The target was a Barstar (barnase inhibitor) domain-containing protein from Bacillota.

Target sequence: MSEEIKNIIQYITNKDLVSIKMKLKSNDKIHIVELDGTYIKSWEDYICEIQNRFKFPTSCLDSVDRYLDWMRDLEWLDKEEFVLIINHFNDFCNDNPKIKEEIISDYENVILPFWQDEVKNVVVDGKAKHFLVYLVG

Starting minibinder sequence: HSLAEIRRDAKKIKEMFDKKEELFEQGKSGTAEYSKAFFDYLKEIYLLHAKYGKAFLEALMEAFQ

A model of the two together, with the target as the first chain:
Amino acid sequence: MSEEIKNIIQYITNKDLVSIKMKLKSNDKIHIVELDGTYIKSWEDYICEIQNRFKFPTSCLDSVDRYLDWMRDLEWLDKEEFVLIINHFNDFCNDNPKIKEEIISDYENVILPFWQDEVKNVVVDGKAKHFLVYLVG
Amino acid sequence: HSLAEIRRDAKKIKEMFDKKEELFEQGKSGTAEYSKAFFDYLKEIYLLHAKYGKAFLEALMEAFQ
Repeated sequence: MSEEIKNIIQYITNKDLVSIKMKLKSNDKIHIVELDGTYIKSWEDYICEIQNRFKFPTSCLDSVDRYLDWMRDLEWLDKEEFVLIINHFNDFCNDNPKIKEEIISDYENVILPFWQDEVKNVVVDGKAKHFLVYLVG
Repeated sequence: HSLAEIRRDAKKIKEMFDKKEELFEQGKSGTAEYSKAFFDYLKEIYLLHAKYGKAFLEALMEAFQ
């Protein structure tokens, strides 16, 4: 029996994160990506981390469309659930708040809705998956 | 299923990906044609993954090398 999937962005504390990570570590079907916002200042920093941690088959530097395509594929990971954690979110892309806003907006409006619903409608036999985003303050 | 068969189908997936990329290079990434190319590519990945299992994922990553 499948549960209804709801993919959301959550602003959480470090205390909340400890509890969440304990649950996540017990499930090998979850792909977890954890970023440190103190070291990510720019789109290039972000994409370099994402490409490496999600193991993108090709580079998507300077192409939001290619990045969004890969984030809506992820089949090579062979996982059932995805979790993104951005630690020190207040520091994340501090020098370029427009980029910070665009990254978060793309999760809210493109990536998370795709995995929640759209994948089942636009791809025959597409399977909805959990994709959760935790922004740690 | 034979490894040769799986690799042949993974190569077809890469060709579909490359076709989508050609549309991108033509400035068509915002069009219905591009979206269809991308979703056709995803559909084929899902079908072949179901058909061949984990061996397909390995062949797919080889094709993207």

All structures and binding effects described here came from computed models of the complex, not from measurements.

## Mutant 1: Phe17Met

Phe17Met, in the binder's first helix, gave much lower predicted affinity than the starting design. Phe17 had rested against target Trp70, and the mutant could not be placed reliably on the target. Methionine is also hydrophobic, so the loss suggested that a flat, rigid ring suited this tryptophan better than a flexible chain.

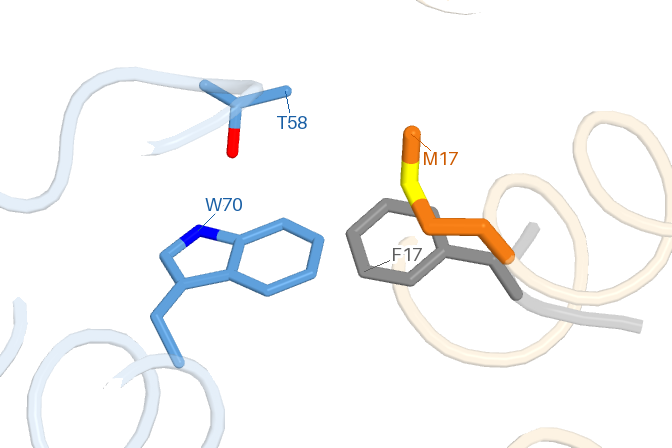
Phe17Met is shown near target Thr58 and Trp70, with the old side chain gray, the new one orange and target residues blue. In every panel, a dashed line is a polar contact in that particular model; a bond that most other predictions lack is treated as absent in the text.

## Mutant 2: Lys20Glu

The predicted effect of Lys20Glu, one turn further along helix 1, was strongly negative. The lysine had formed a salt bridge with target Asp69, and no convincing complex emerged after the charge reversal. Glutamate probably replaced that attraction with repulsion between two carboxylates.

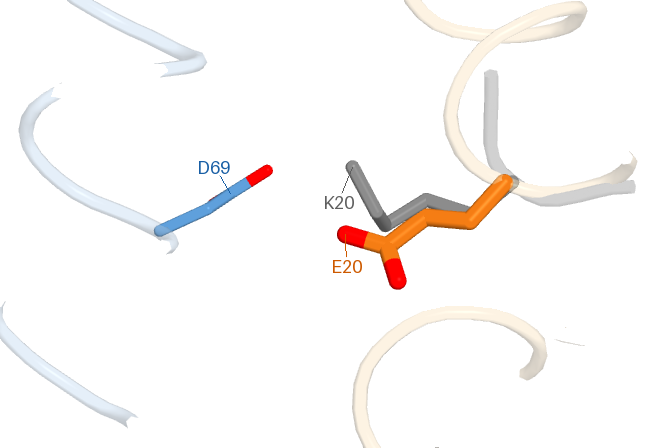
Lys20Glu is overlaid on the earlier design's pose beside target Asp69.

## Mutant 3: Leu42Thr

With Leu42Thr in helix 2, predicted affinity was lower. Leu42 had lain against target Asp73 and Val123; the threonine's contacts were unknown because the binding mode became uncertain. Shorter, more polar and less favorable in a helix, threonine may have fitted this site less well.

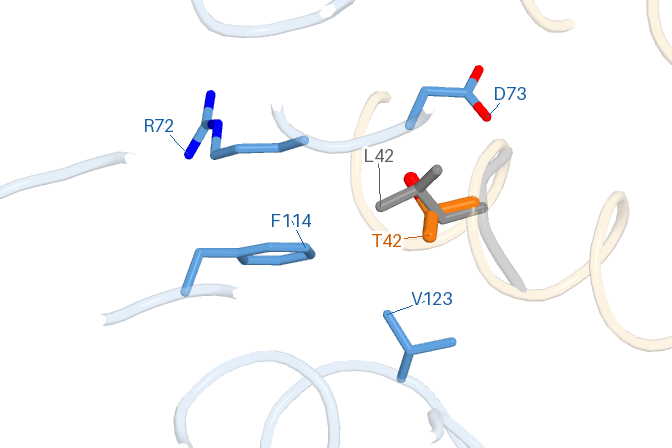
Leu42Thr is superimposed on the earlier pose, with target Arg72, Asp73, Phe114 and Val123.

## Mutant 4: Leu57Arg

Leu57Arg, in helix 3, had a large negative predicted effect. The leucine had packed against target Glu75 and Asp78, which might seem inviting partners for arginine, yet the mutant had no dependable bound arrangement. The position apparently needed compact nonpolar bulk more than a complementary charge.

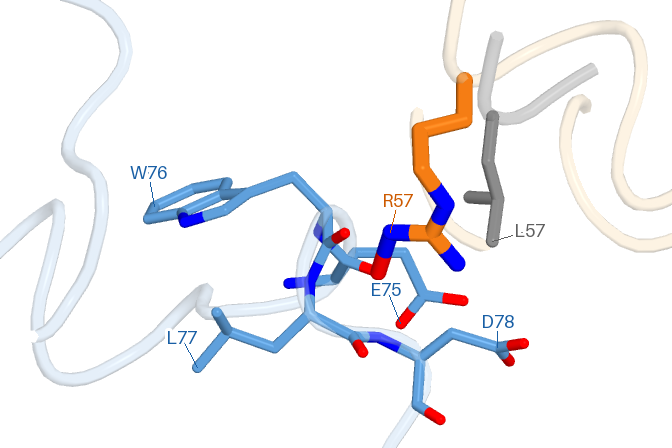
Leu57Arg appears with target Glu75, Trp76, Leu77 and Asp78.

## Mutant 5: His49Arg and Leu57Lys

Combining His49Arg in helix 2 with Leu57Lys in helix 3 left predicted affinity far lower. His49 had touched and hydrogen-bonded to target Glu75, while Leu57 had met Glu75 and Asp78. The new complex was too uncertain to interpret. Two long cationic chains may have disrupted the close fit at this acidic patch, although this mutant could not apportion the loss between them.

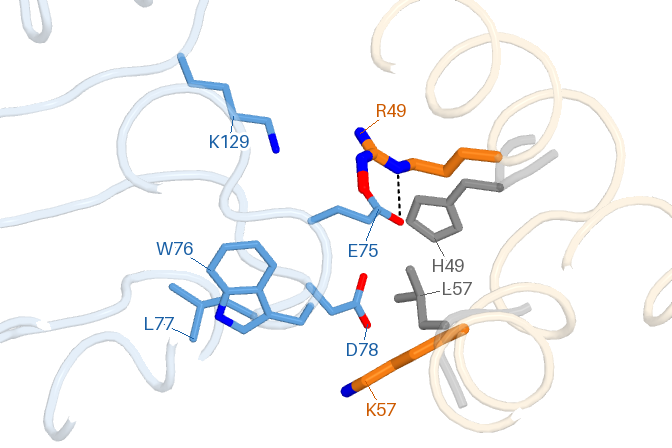
His49Arg and Leu57Lys are drawn with target Glu75, Trp76, Leu77, Asp78 and Lys129.

## Mutant 6: Lys20Ile and Glu21Ala

Predicted affinity was much lower when helix 1 carried both Lys20Ile and Glu21Ala. Binder Lys20 had paired with target Asp69, and binder Glu21 with target Arg66. Neither nonpolar replacement could form a salt bridge, and the mutant found no well-defined position. Losing this matched pair of charges was a plausible cause, but the separate costs were unresolved.

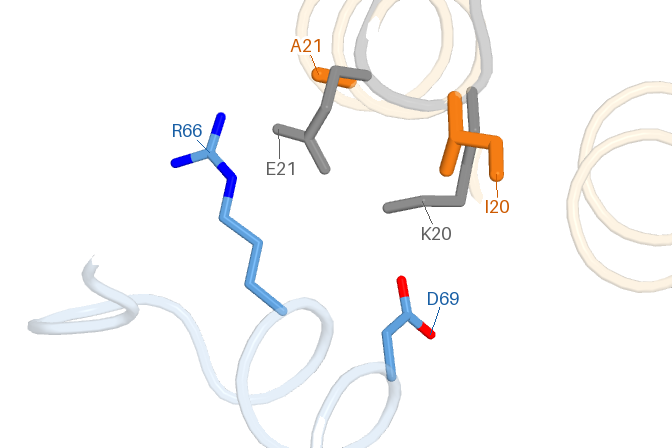
Lys20Ile and Glu21Ala are laid over the earlier pose, next to target Arg66 and Asp69.

## Mutant 7: Met61Ala

For Met61Ala in helix 3, the predicted effect was sharply negative. Met61 had nestled against target Pro57 and Trp76, and the model offered no trustworthy placement without it. Alanine's single methyl group was probably too small to cover these two rings.

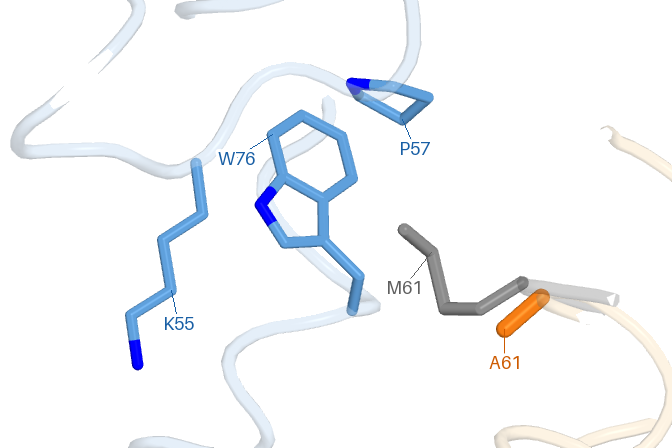
Met61Ala is shown with target Lys55, Pro57 and Trp76.

## Mutant 8: Leu42Tyr and Phe64Leu

Leu42Tyr in helix 2 and Phe64Leu near the end of helix 3 together gave far lower predicted affinity. Leu42 had contacted target Asp73 and Val123, and Phe64 had covered target Pro57 and Trp70. How the mutant would sit remained unclear. Tyrosine may have crowded the first site, or leucine may have underfilled the second; neither mutation was tested alone.

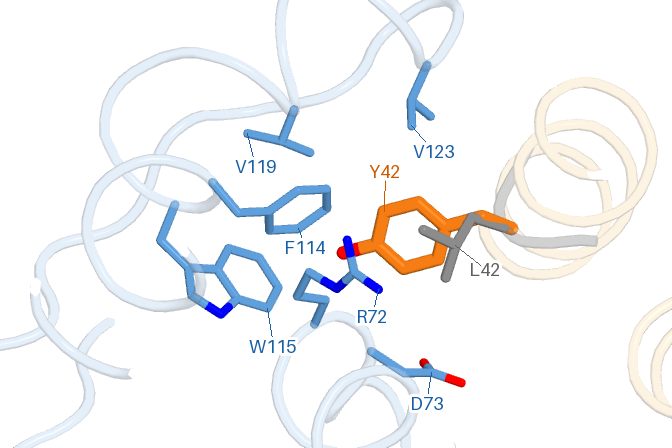
Leu42Tyr appears among target Arg72, Asp73, Phe114, Trp115, Val119 and Val123.

## Mutant 9: Glu25Ser

Glu25Ser, late in helix 1, made predicted affinity much lower, so the starting design remained the running best. Glu25 had formed a salt bridge with target Arg66, and the serine version yielded no reliable complex. The bridge was not necessarily the explanation, since serine also removed a negative charge from the neighborhood and could have weakened the helix.

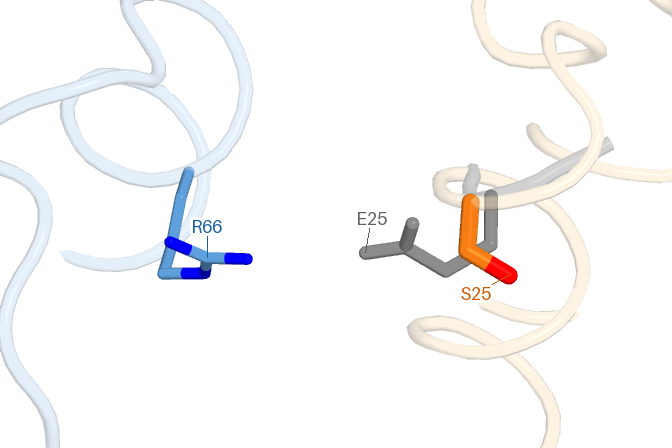
Glu25Ser is drawn beside target Arg66.

## Mutant 10: Ser29Thr

Ser29Thr, in the loop between helices 1 and 2, had a large positive predicted effect and became the running best. Like serine, threonine touched target Asp65 and hydrogen-bonded to it. Elsewhere, binder Phe39 gained contact with target Val123 and binder His49 gained a hydrogen bond to target Asp78, while binder Tyr46 lost contact with target Val119.

The unchanged local contacts did not explain so large a gain. Threonine's branched side chain may have steadied the loop and adjusted how helix 2 lay on the target.

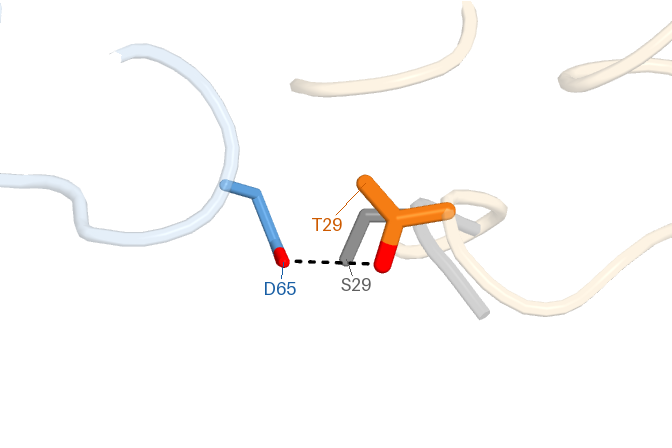
Ser29Thr is shown next to target Asp65.

## Mutant 11: Leu60Phe

Adding Leu60Phe in helix 3 gave higher predicted affinity, and it was carried forward with Thr29. Leu60 had made no consistent contact with the target, whereas phenylalanine reached target Pro57 and Trp76. The larger ring plausibly extended the hydrophobic cover provided by binder Met61 and Phe64.

Contacts along helix 1 changed too. Target Arg66 gained packing with binder Phe17 but lost its contact with Phe24 and its salt bridge with Glu25, and binder Glu21 came close to the similarly charged target Asp69. The Glu25 bridge therefore seemed dispensable, at least in this background.

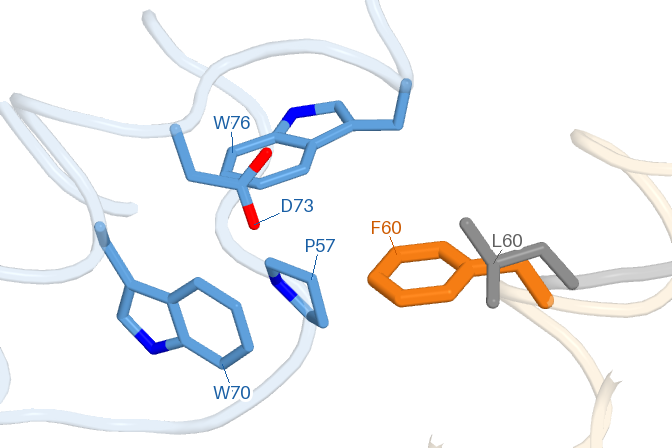
Leu60Phe appears with target Pro57, Trp70, Asp73 and Trp76.

## Mutant 12: Phe24Leu and Lys43Tyr

The joint predicted effect of Phe24Leu in helix 1 and Lys43Tyr in helix 2 was positive, and both entered the running best. Phe24 had by then been lying against target Ser63 and Asp65; leucine instead met Asp65 and Arg66. Tyr43 kept the lysine's contact with target Val124 and also reached Asp125. In addition, binder Glu21 gained packing against target Arg66, and binder Tyr46 against target Asp125.

Tyrosine may have offered the target loop a broader surface, and leucine may have fitted more easily beside Arg66, but neither mutation could be credited separately.

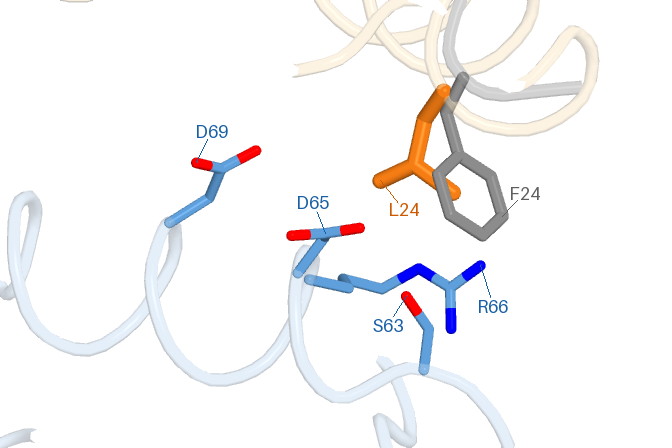
Phe24Leu is drawn with target Ser63, Asp65, Arg66 and Asp69.

## Mutant 13: Phe60Leu

The reversion Phe60Leu left predicted affinity essentially unchanged, and the running best kept Phe60. Leucine gave up the ring's contacts with target Pro57 and Trp76, and binder Phe64 no longer touched target Thr58. The contacts did not explain why these losses cost so little. Perhaps the mutations at binder positions 24 and 43 had made the extra packing less important.

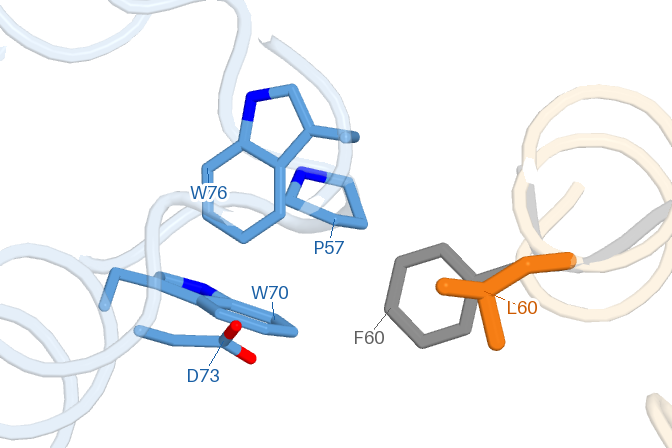
Phe60Leu is shown alongside target Pro57, Trp70, Asp73 and Trp76.

## Mutant 14: Leu57Lys

Made alone in the running best, Leu57Lys produced far lower predicted affinity. Leucine had been in contact with target Glu75, Trp76 and Asp78. Lysine retained only Trp76 and formed no salt bridge with either acid. Together with Leu57Arg, this suggested that leucine's shape and nonpolar surface mattered here, and that nearby acids were a poor reason to add positive charge.

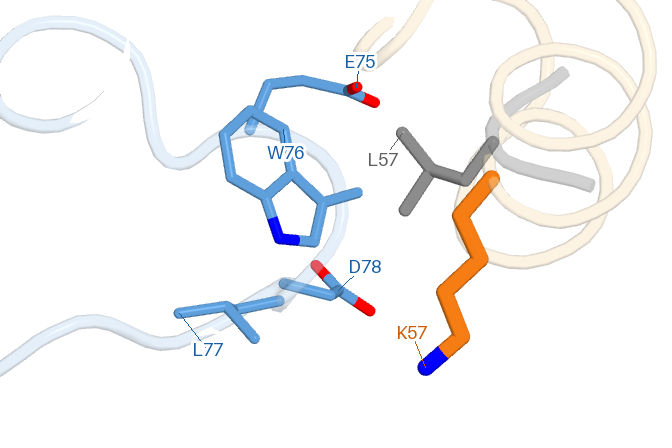
Leu57Lys appears beside target Glu75, Trp76, Leu77 and Asp78.

## Mutant 15: Tyr46Met

Tyr46Met in helix 2 had a strongly negative predicted effect. Tyr46 had spanned target Glu75 and the loop residues Val123, Asp125 and Gly126. With methionine, the binder could not be positioned with any certainty. A narrow, flexible side chain probably could not fill the space between these two target segments as the aromatic ring had.

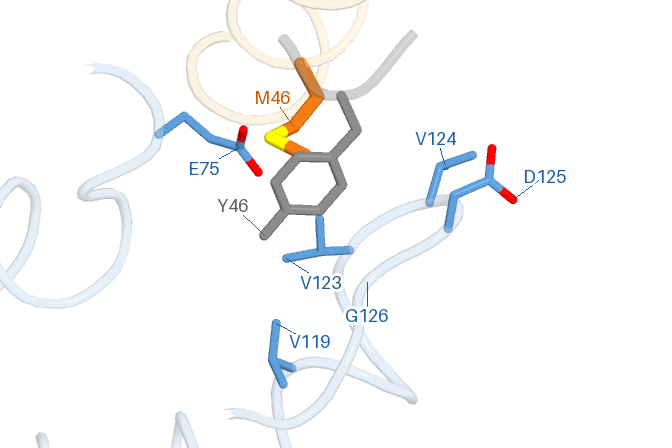
Tyr46Met is drawn with target Glu75, Val119 and Val123 through Gly126.

## Mutant 16: Phe39Trp and Phe64Gln

Pairing Phe39Trp in helix 2 with Phe64Gln in helix 3 resulted in much lower predicted affinity. Phe39 had leaned on target Val122 and Val123, and Phe64 on target Pro57, Thr58 and Trp70. No credible binding mode remained. Tryptophan may have been too bulky for the valines, or glutamine too polar for the proline and tryptophan. Both mutants that replaced Phe64 fared badly, but each carried another mutation.

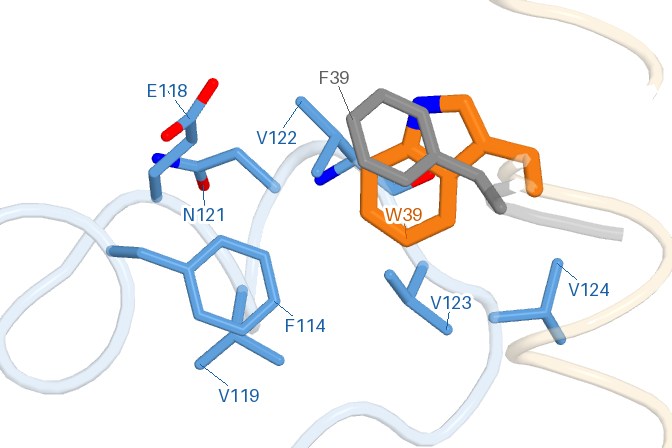
Phe39Trp is overlaid on the earlier pose, with target Phe114, Glu118, Val119 and Asn121 through Val124.

## The resulting design

Mutant 12 was the best overall. It carried Phe24Leu, Ser29Thr, Lys43Tyr and Leu60Phe, had a confidently modelled interface, and showed much higher predicted affinity than the starting design.

Final sequence: HSLAEIRRDAKKIKEMFDKKEELLEQGKTGTAEYSKAFFDYLYEIYLLHAKYGKAFLEAFMEAFQ

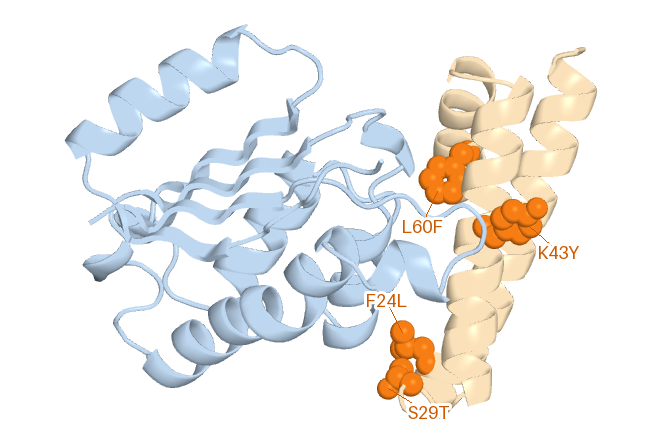
The whole final complex is shown with the target pale blue, the binder pale orange and the side chains that differ from the start as orange spheres.

## What the predictions favored

Around target Pro57, Trp70 and Trp76, the predictions favored substantial hydrophobic side chains: binder Phe17, Leu57, Met61 and, less certainly, Phe64. Phe60 helped when introduced but later proved optional. Along the target stretch from Val122 to Gly126, they favored leucine at binder position 42 and an aromatic ring at 46. Binder Phe39 and Tyr43 flanked these, although neither was tested alone.

The polar part of the modelled interface relied on matched partners, with binder Lys20 opposite target Asp69 and binder Glu21 opposite target Arg66. Threonine at binder position 29, hydrogen-bonded to target Asp65, brought the largest predicted gain, and binder Leu24 packed nearby. Binder His49 hydrogen-bonded to target Glu75 and Asp78. Binder Tyr34 and Tyr41 hydrogen-bonded to target Asp69 and Asp73 respectively, but, like the packing residues Phe38 and Ile45, they were never varied.

The predictions argued against reversing the charge at binder position 20, placing lysine or arginine at 57, shrinking Leu42 or Met61, and exchanging the rings at 17 or 46 for methionine. They also disfavored serine at 25, even though the best design lacked the Glu25 salt bridge. Despite the target's many acidic residues, the favored binder presented a largely hydrophobic and aromatic face, with charges only where they had a specific partner.